The target was an Rrf2 family transcriptional regulator from Eubacteriales.

Target sequence: MQLNIATDYAVRIVIYMAKQRRIVSSRELSENLKISQPFIYKIMRKLNHAGILAINTGIHGGYILQKETEQINLFEIMDTMERTMKWNRCLEDDRYCSCFATEACRLRETYLKMQEHFENELKETTIQKIIK

Starting nanobody, numbered sequentially along the chain: EVQLLESGGGEVQPGGSLRLSCAASGFTFSKYVMSWYRQAPGKQREWVSTILVSGTPYYAESVKGRFTISRDNAKNTLYLQMSSLRAEDTAVYYCARLVNNAASDDPDDEHIVWGQGTLVTVKP

The predicted pose of the binder on its target:
């Protein structure tokens, strides 16, 4: 399993911005991270809707993080960018199971515990911990 | 209706000080990242400073160490304390509320809100 490329780029963008501690343009991000400006615009729109950054428009516009680096974690970035953070289909809210849909599914119980550990690890991993 | 009203501009000698204020209304001030911009005659508008919701400030390199941004959420007011003023600081200063697309009906539309501006003149 791999993160979507947009998710990987979103994490790298947030890390870059966390290190700059100033307004950062799409051109600066594009040049330093090797990401096209149109793709940056798409990613930044999603991160803004999630409350991770603020956008300033105009020819001298740019982006700035809206929260402290200790308050931004990998889970919220990845959850913003990924269609689903559930690594198995049976963990989705509808609990789809091609075999049986019962409360006593031991495999699903195992996956759920693993999912919870996975999510907790991501939530504990702040941007501040990464940039130290 | 979202409104930003700057005040505190005027004439000052080089090395002098001024304090700008921006009175905000029509939105929940404490939830927004706020900025100061400036525009000298015949030049493009440039970023000066931003203050996060948390109160963490950021500054353009040209003003770092001379300007201080602050906010008073109880008074819905943004401030810019300017000191060691130079001729190149002469500009119209604008208060800005930065975009938060959570309130926008069009996710591609970025709605920065600008104040009317207040003129700062540093005489030679």
């Amino acid at each position: 399993m791999q993160l979507n490329i947009a998710t990987d780029y979103a994490v790298r963008i947030v890390i870059y911005m966390a290190k700059q501690r100033r307004i950062v343009s799409s051109r600066e991000l594009s040049e330093n991270l090797k990401i096209s400006q149109p793709f940056i615009y798409k990613i930044m729109r999603k991160l803004n809707h999630a409350g991770i950054l603020a956008i300033n428009t105009g020819i001298h516009g740019g982006y700035i993080l809206q929260k402290e680096t200790e308050q931004i974690n990998l889970f919220e970035i990845m959850d913003t960018m990924e269609r689903t953070m559930k690594w198995n289909r049976c963990l989705e809210d509808d609990r789809y199971c091609s075999c049986f849909a019962t409360e006593a599914c031991r495999l699903r119980e195992t996956y759920l515990k693993m999912q919870e550990h996975f999510e907790n690890e991501l939530k504990e991993t702040t941007i501040q911990k990464i940039i130290k | 209706e979202v409104q930003l009203l700057e005040s505190g501009g005027g004439e000052v000698q080089p090395g002098g000080s001024l304090r700008l204020s921006c009175a905000a209304s029509g939105f929940t001030f404490s939830k927004y990242v706020m900025s100061w911009y400036r525009q000298a005659p015949g030049k493009q508008r440039e970023w000066v400073s931003t203050i996060l919701v948390s109160g963490t400030p950021y500054y353009a390199e040209s003003v770092k160490g001379r300007f201080t941004i602050s906010r008073d959420n109880a008074k819905n007011t943004l401030y810019l304390q300017m000191s060691s003023l130079r001729a190149e600081d002469t500009a119209v200063y604008y208060c800005a509320r930065l975009v938060n697309n959570a309130a926008s009906d069009d996710p591609d539309d970025e709605h920065i809100v600008w104040g009317q501006g207040t003129l700062v003149t540093v005489k030679p």

All structures and effects on binding described here were computed, so they are plausible estimates and not measurements.

When histidine in place of Tyr58 was introduced into CDR2 of the starting binder, predicted binding declined. The swap exchanged a phenol ring for a smaller, more polar imidazole. Neither version could be placed reliably on the target, so no contact explained the decline, and the starting design remained the running best.

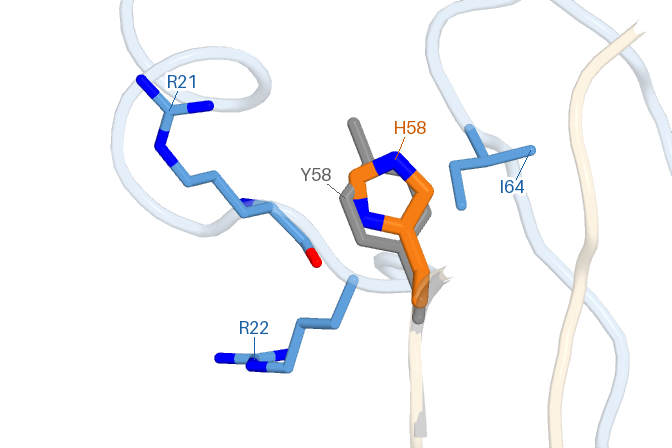
Histidine (orange) in place of binder Tyr58 (gray), with target Arg21, Arg22 and Ile64 (blue). Here and below, any dashes link polar atoms that lie close in one sampled model; the description keeps to bonds found in a majority of the models.

With glutamine in place of Thr56, also in CDR2, binding was expected to decrease relative to the running best. A short, branched polar side chain became a longer, more flexible one. The binder's position was uncertain before and after, which left the cause open, and the swap was dropped.

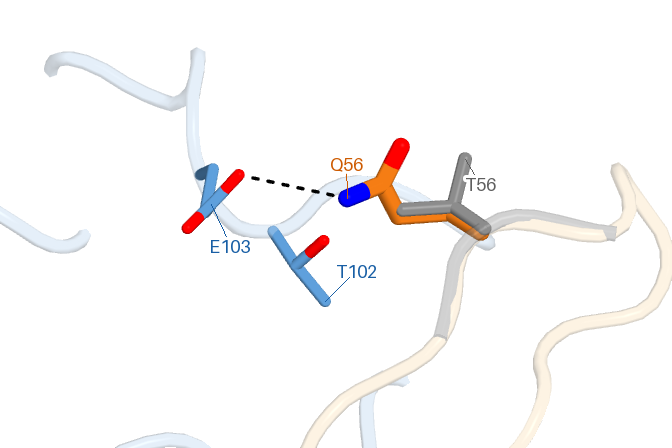
Glutamine in place of binder Thr56, with target Thr102 and Glu103 and the old binder laid onto the new pose.

Valine in place of Leu52 shifted predicted binding unfavorably. This CDR2 side chain stayed hydrophobic but became shorter and branched closer to the backbone. No dependable model of the complex showed whether either change mattered, and leucine was retained.

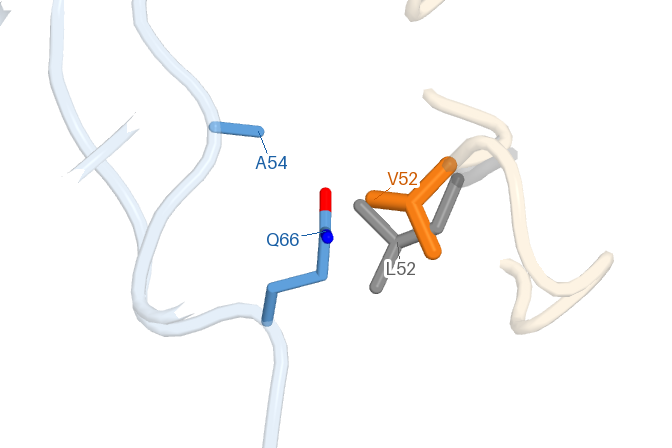
Valine in place of binder Leu52, with target Ala54 and Gln66 and the old binder laid onto the new pose.

Aspartate in place of Ala102 was of interest because it impaired modelled binding. It added a negative charge to a CDR3 already rich in acidic residues. The candidate had no well-defined binding mode, so the loss could not be traced to any target residue, and alanine stayed.

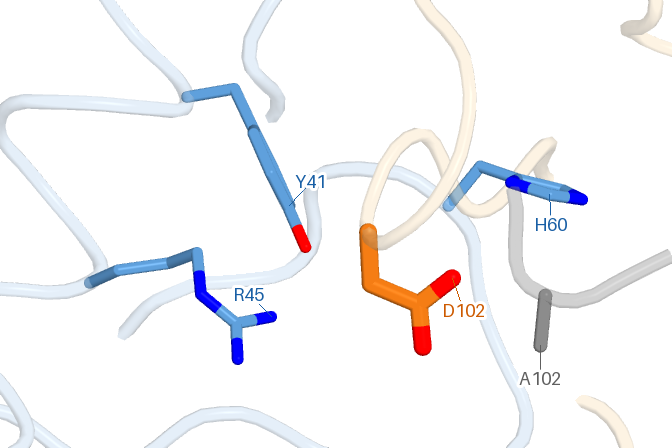
Aspartate in place of binder Ala102, with target Tyr41, Arg45 and His60 and the old binder laid onto the new pose.

Arginine in place of Thr50, within the binder's CDR2, disfavored predicted binding. A small neutral side chain gave way to a long, positively charged one. Placement on the target was again unresolved, so neither bulk nor charge could be singled out, and the swap was set aside.

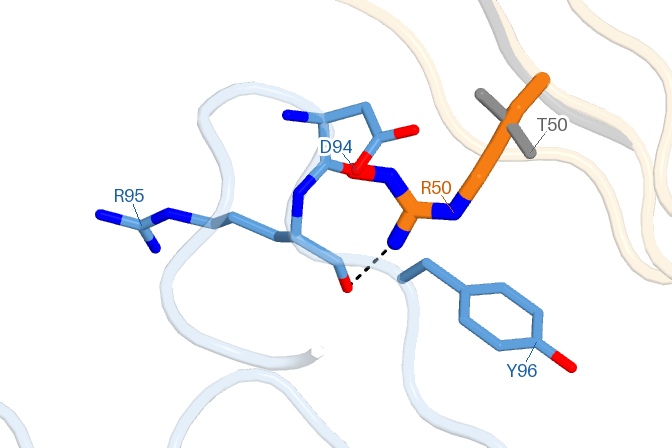
Arginine in place of binder Thr50, with target Asp94, Arg95 and Tyr96 and the old binder laid onto the new pose.

Carrying arginine in place of Tyr58, the binder was predicted to bind less readily. Like histidine, arginine made this CDR2 position more polar, which may have been the shared drawback, although there were no trustworthy contacts to support that reading. The starting design was still the running best.

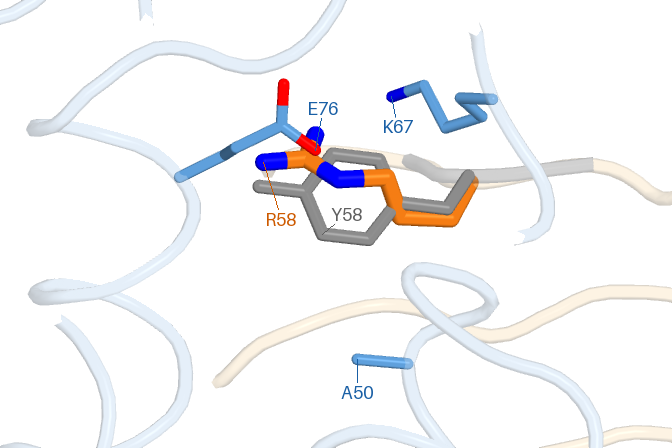
Arginine in place of binder Tyr58, with target Ala50, Lys67 and Glu76 and the old binder laid onto the new pose.

When leucine in place of Asn101 was introduced into CDR3, predicted binding improved greatly. The binder now took up a credible position, in which the backbone of Leu101 hydrogen-bonded to target Asn48 and the residue rested against target His49. A backbone bond does not require leucine, so the likelier benefit was the exchange of a polar amide for a nonpolar group, which may have suited the site or the shape of the loop. This candidate became the running best.

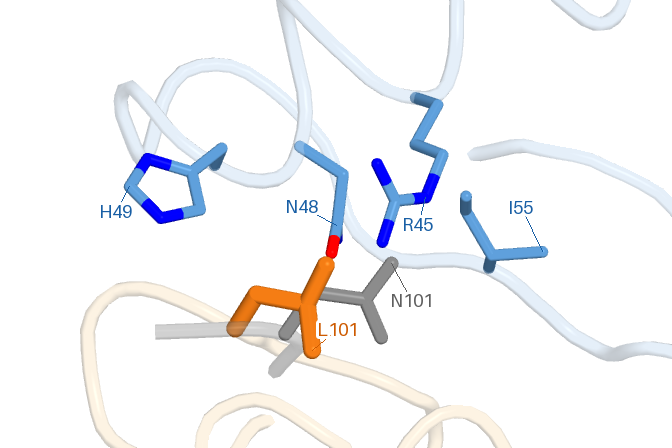
Leucine in place of binder Asn101, with target Arg45, Asn48, His49 and Ile55.

With leucine in place of Tyr58, binding was expected to stay about level with the new running best. In CDR2, tyrosine had lain against target Arg21 and Ile64, and leucine reached the same residues. Nonpolar contact therefore seemed sufficient here, without an aromatic ring or a hydroxyl. The swap was not carried forward.

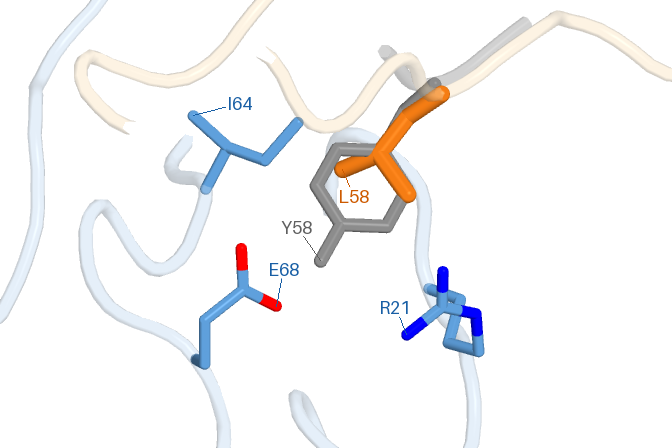
Leucine in place of binder Tyr58, with target Arg21, Ile64 and Glu68.

Aspartate in place of Glu110 left predicted binding roughly where it was. The CDR3 glutamate had formed a salt bridge with target Arg45, whereas the shorter aspartate only grazed target Thr57. Packing between binder Tyr37 and target Asn56 was also lost. The salt bridge apparently contributed little, as is common for charge pairs that compete with water. The running best kept glutamate.

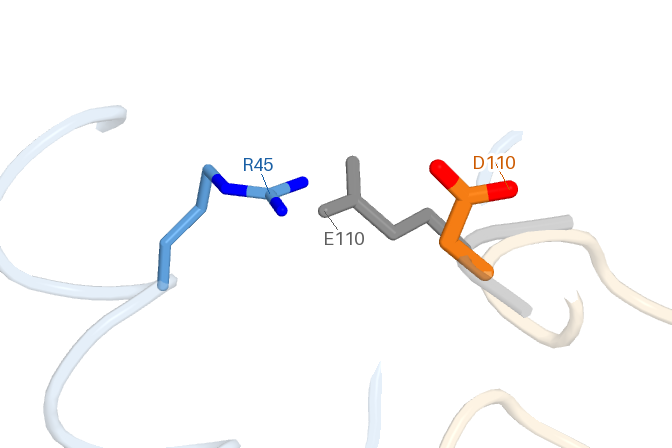
Aspartate in place of binder Glu110, with target Arg45.

Serine in place of Ile112 merited attention because it improved modelled binding. Isoleucine at this CDR3 position had packed against target Asn56 and bonded through its own backbone to target Thr57. Serine kept both interactions and added hydrogen bonds to the side chains of Asn56 and Thr57 and to the backbone of Thr57. In the framework, binder Arg45 came to rest on target His60, and binder Trp114 on target Asn56. A small hydroxyl probably matched this polar patch better than a bulky hydrocarbon did. The candidate, bearing both Leu101 and Ser112, became the running best.

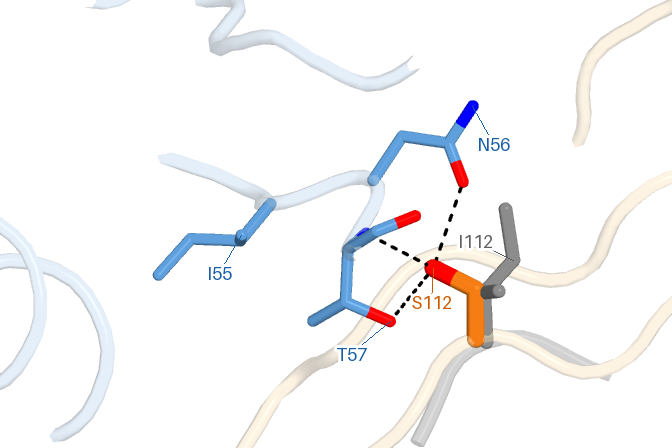
Serine in place of binder Ile112, with target Ile55, Asn56 and Thr57.

Isoleucine in place of Val99, within the binder's CDR3, disfavored predicted binding. Valine had packed against target Ile55, shared a backbone-to-backbone hydrogen bond with that strand residue, and bonded through its backbone to target Asn48. Isoleucine preserved all of this and also touched target Thr57. No lost contact explained the result, though the extra carbon may have crowded a closely fitted site. Valine was retained.

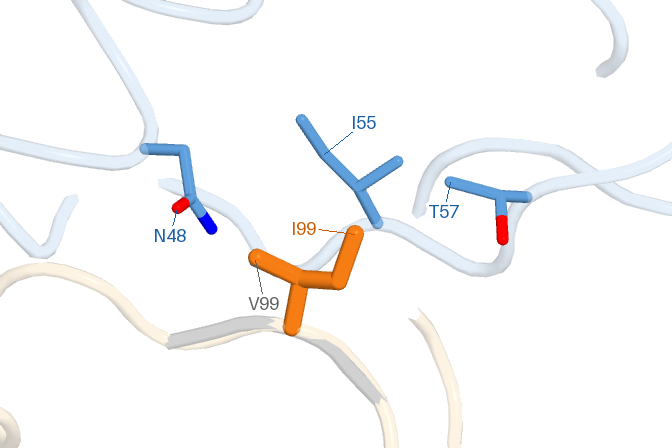
Isoleucine in place of binder Val99, with target Asn48, Ile55 and Thr57.

Given threonine in place of Leu98, the binder was predicted to engage the target less readily. The CDR3 leucine had spanned Ala54, Ile55 and Asn56 of the target strand, but threonine fell short of Asn56. That target residue also lost its hydrogen bond with binder Tyr37 and its packing with binder Ser112, while binder Arg45 parted from target His60. A new contact between binder Leu52 and target Lys67 did not compensate. A longer nonpolar side chain seemed to support the surrounding interface, and the swap was dropped.

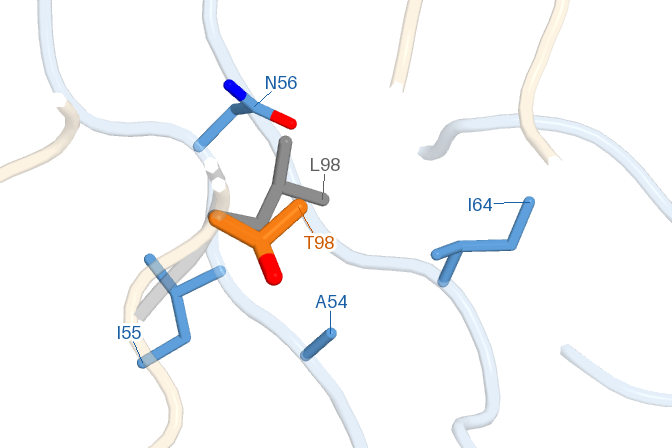
Threonine in place of binder Leu98, with target Ala54, Ile55, Asn56 and Ile64.

When alanine in place of Leu101 was introduced into the running best, predicted binding held steady. Alanine kept the backbone bond to target Asn48 and packed against both Asn48 and His49, while binder Leu52 gained contact with target Lys67. Leucine's bulk thus appeared dispensable, suggesting that the earlier gain in CDR3 owed more to removing asparagine than to filling a pocket. Leucine stayed.

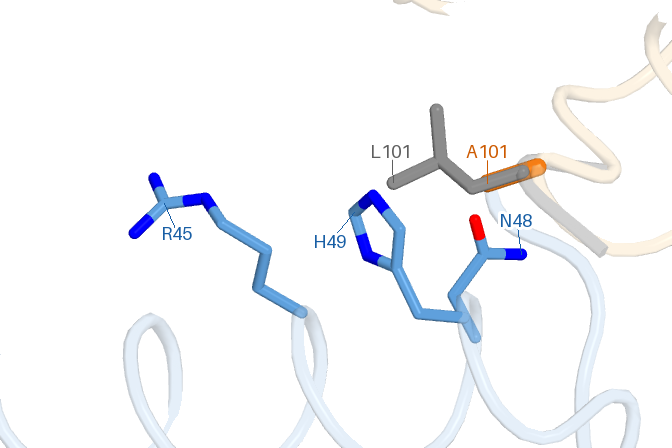
Alanine in place of binder Leu101, with target Arg45, Asn48 and His49.

With methionine in place of Leu98, binding was expected to remain on a par with the running best. Methionine covered target Ala54, Ile55 and Asn56 as leucine had, and binder Leu52 again met target Lys67. Set beside the threonine result, this implied that reach and nonpolar character mattered more than exact shape. The swap was not adopted.

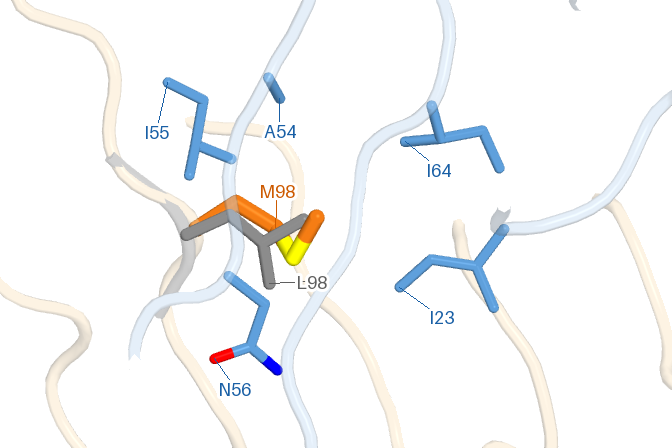
Methionine in place of binder Leu98, with target Ile23, Ala54, Ile55, Asn56 and Ile64.

Glycine in place of Asp105 left computed binding essentially unchanged. Neither residue made lasting contact with the target from this part of CDR3, which probably explained why removing a charge and loosening the backbone had so little effect. The running best kept aspartate.

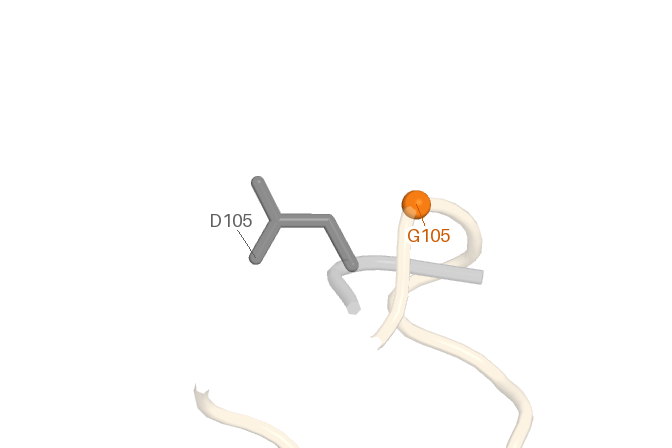
Glycine in place of binder Asp105, with the old binder laid onto the new pose and no target residue near enough to draw.

Glycine in place of Ser112 was informative because it impaired predicted binding. The backbone hydrogen bond from CDR3 to target Thr57 survived, but the serine's other bonds to target Asn56 and Thr57 disappeared, along with its packing against Asn56. Since both isoleucine and glycine fared worse than serine, the hydroxyl itself appeared to matter, beyond any relief from bulk. Serine was retained.

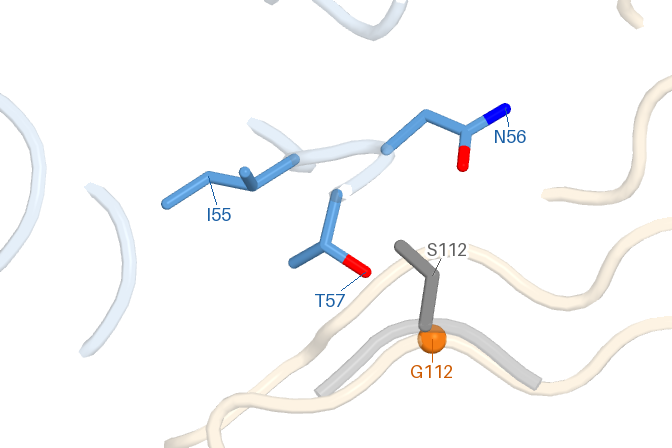
Glycine in place of binder Ser112, with target Ile55, Asn56 and Thr57.

Glutamate in place of Val33, within the binder's CDR1, strongly disfavored predicted binding. Valine had sat against target Ala54 and Gln66, and with glutamate the binder could no longer be positioned reliably. A plausible cause was the cost of forcing a longer, charged side chain into a site suited to a compact nonpolar one. The swap was discarded.

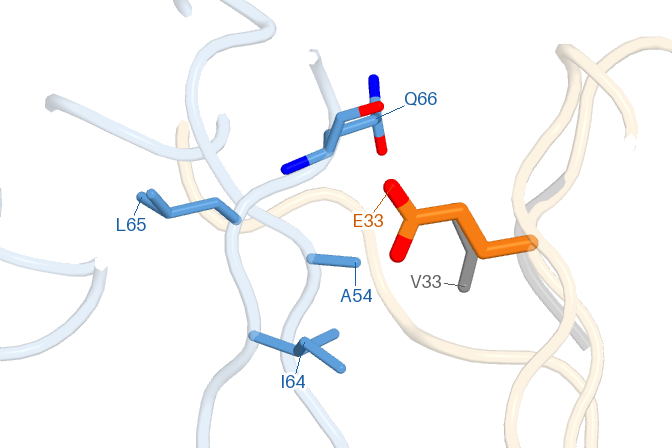
Glutamate in place of binder Val33, laid onto the earlier design's pose, with target Ala54, Ile64, Leu65 and Gln66.

Bearing lysine in place of Ala102, the binder was predicted to bind much as before. The CDR3 alanine had only brushed target Asn48, His49, Ala50 and Gly51. Lysine made firmer contact with Gly51, and binder Leu52 picked up target Lys67. The position probably lay at the rim of the interface, with room for a long side chain but little to gain from it, and the swap was not kept.

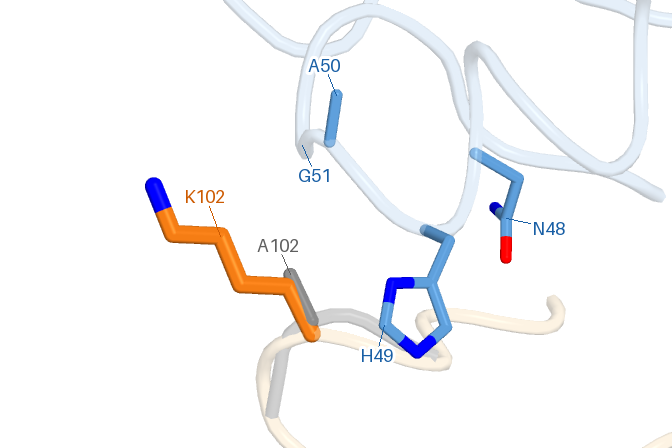
Lysine in place of binder Ala102, with target Asn48, His49, Ala50 and Gly51.

The best design overall carried leucine in place of Asn101 and serine in place of Ile112. Its predicted binding was far better than that of the starting design, and its interface was modelled with moderate confidence.

Final sequence: EVQLLESGGGEVQPGGSLRLSCAASGFTFSKYVMSWYRQAPGKQREWVSTILVSGTPYYAESVKGRFTISRDNAKNTLYLQMSSLRAEDTAVYYCARLVNLAASDDPDDEHSVWGQGTLVTVKP

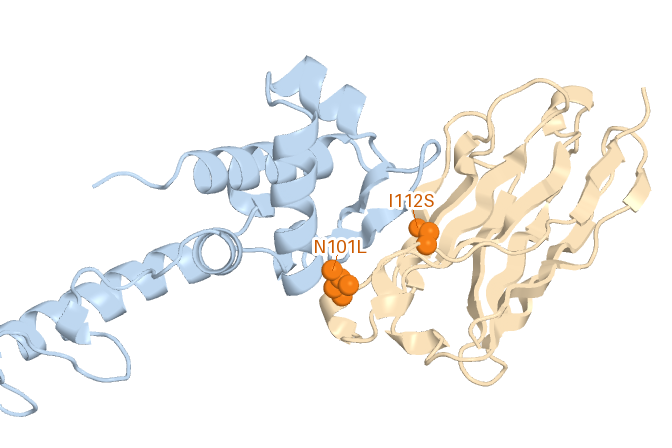
The final complex, with the target in pale blue, the binder in pale orange, and binder Leu101 and Ser112 as orange spheres.

The predictions favored a binder whose CDR3 lay along the target strand from Ala54 to Asn56 and reached target Asn48, His49 and Thr57. In that loop they preferred a long nonpolar side chain at position 98 (leucine or methionine), valine at 99, leucine or alanine at 101, and a hydrogen-bonding serine at 112. Outside it, they favored compact Val33 against target Ala54 and Gln66, and tyrosine or leucine at 58 against target Arg21 and Ile64. Binder Thr50, Leu52 and Thr56 met target Ile64, Gln66 and Glu68, respectively, while framework Tyr37, Arg45, Trp47 and Trp114 added contacts but were never varied.

Binder positions 102, 105 and 110 tolerated lysine, glycine and aspartate, respectively, without predicted gain. The unfavorable swaps at 50, 52, 56, 58 and 102 were weaker guides, having been judged without a settled binding mode. The predictions argued against threonine at 98, added bulk at 99 and loss of the hydroxyl at 112, and most strongly against asparagine at 101 and glutamate at 33.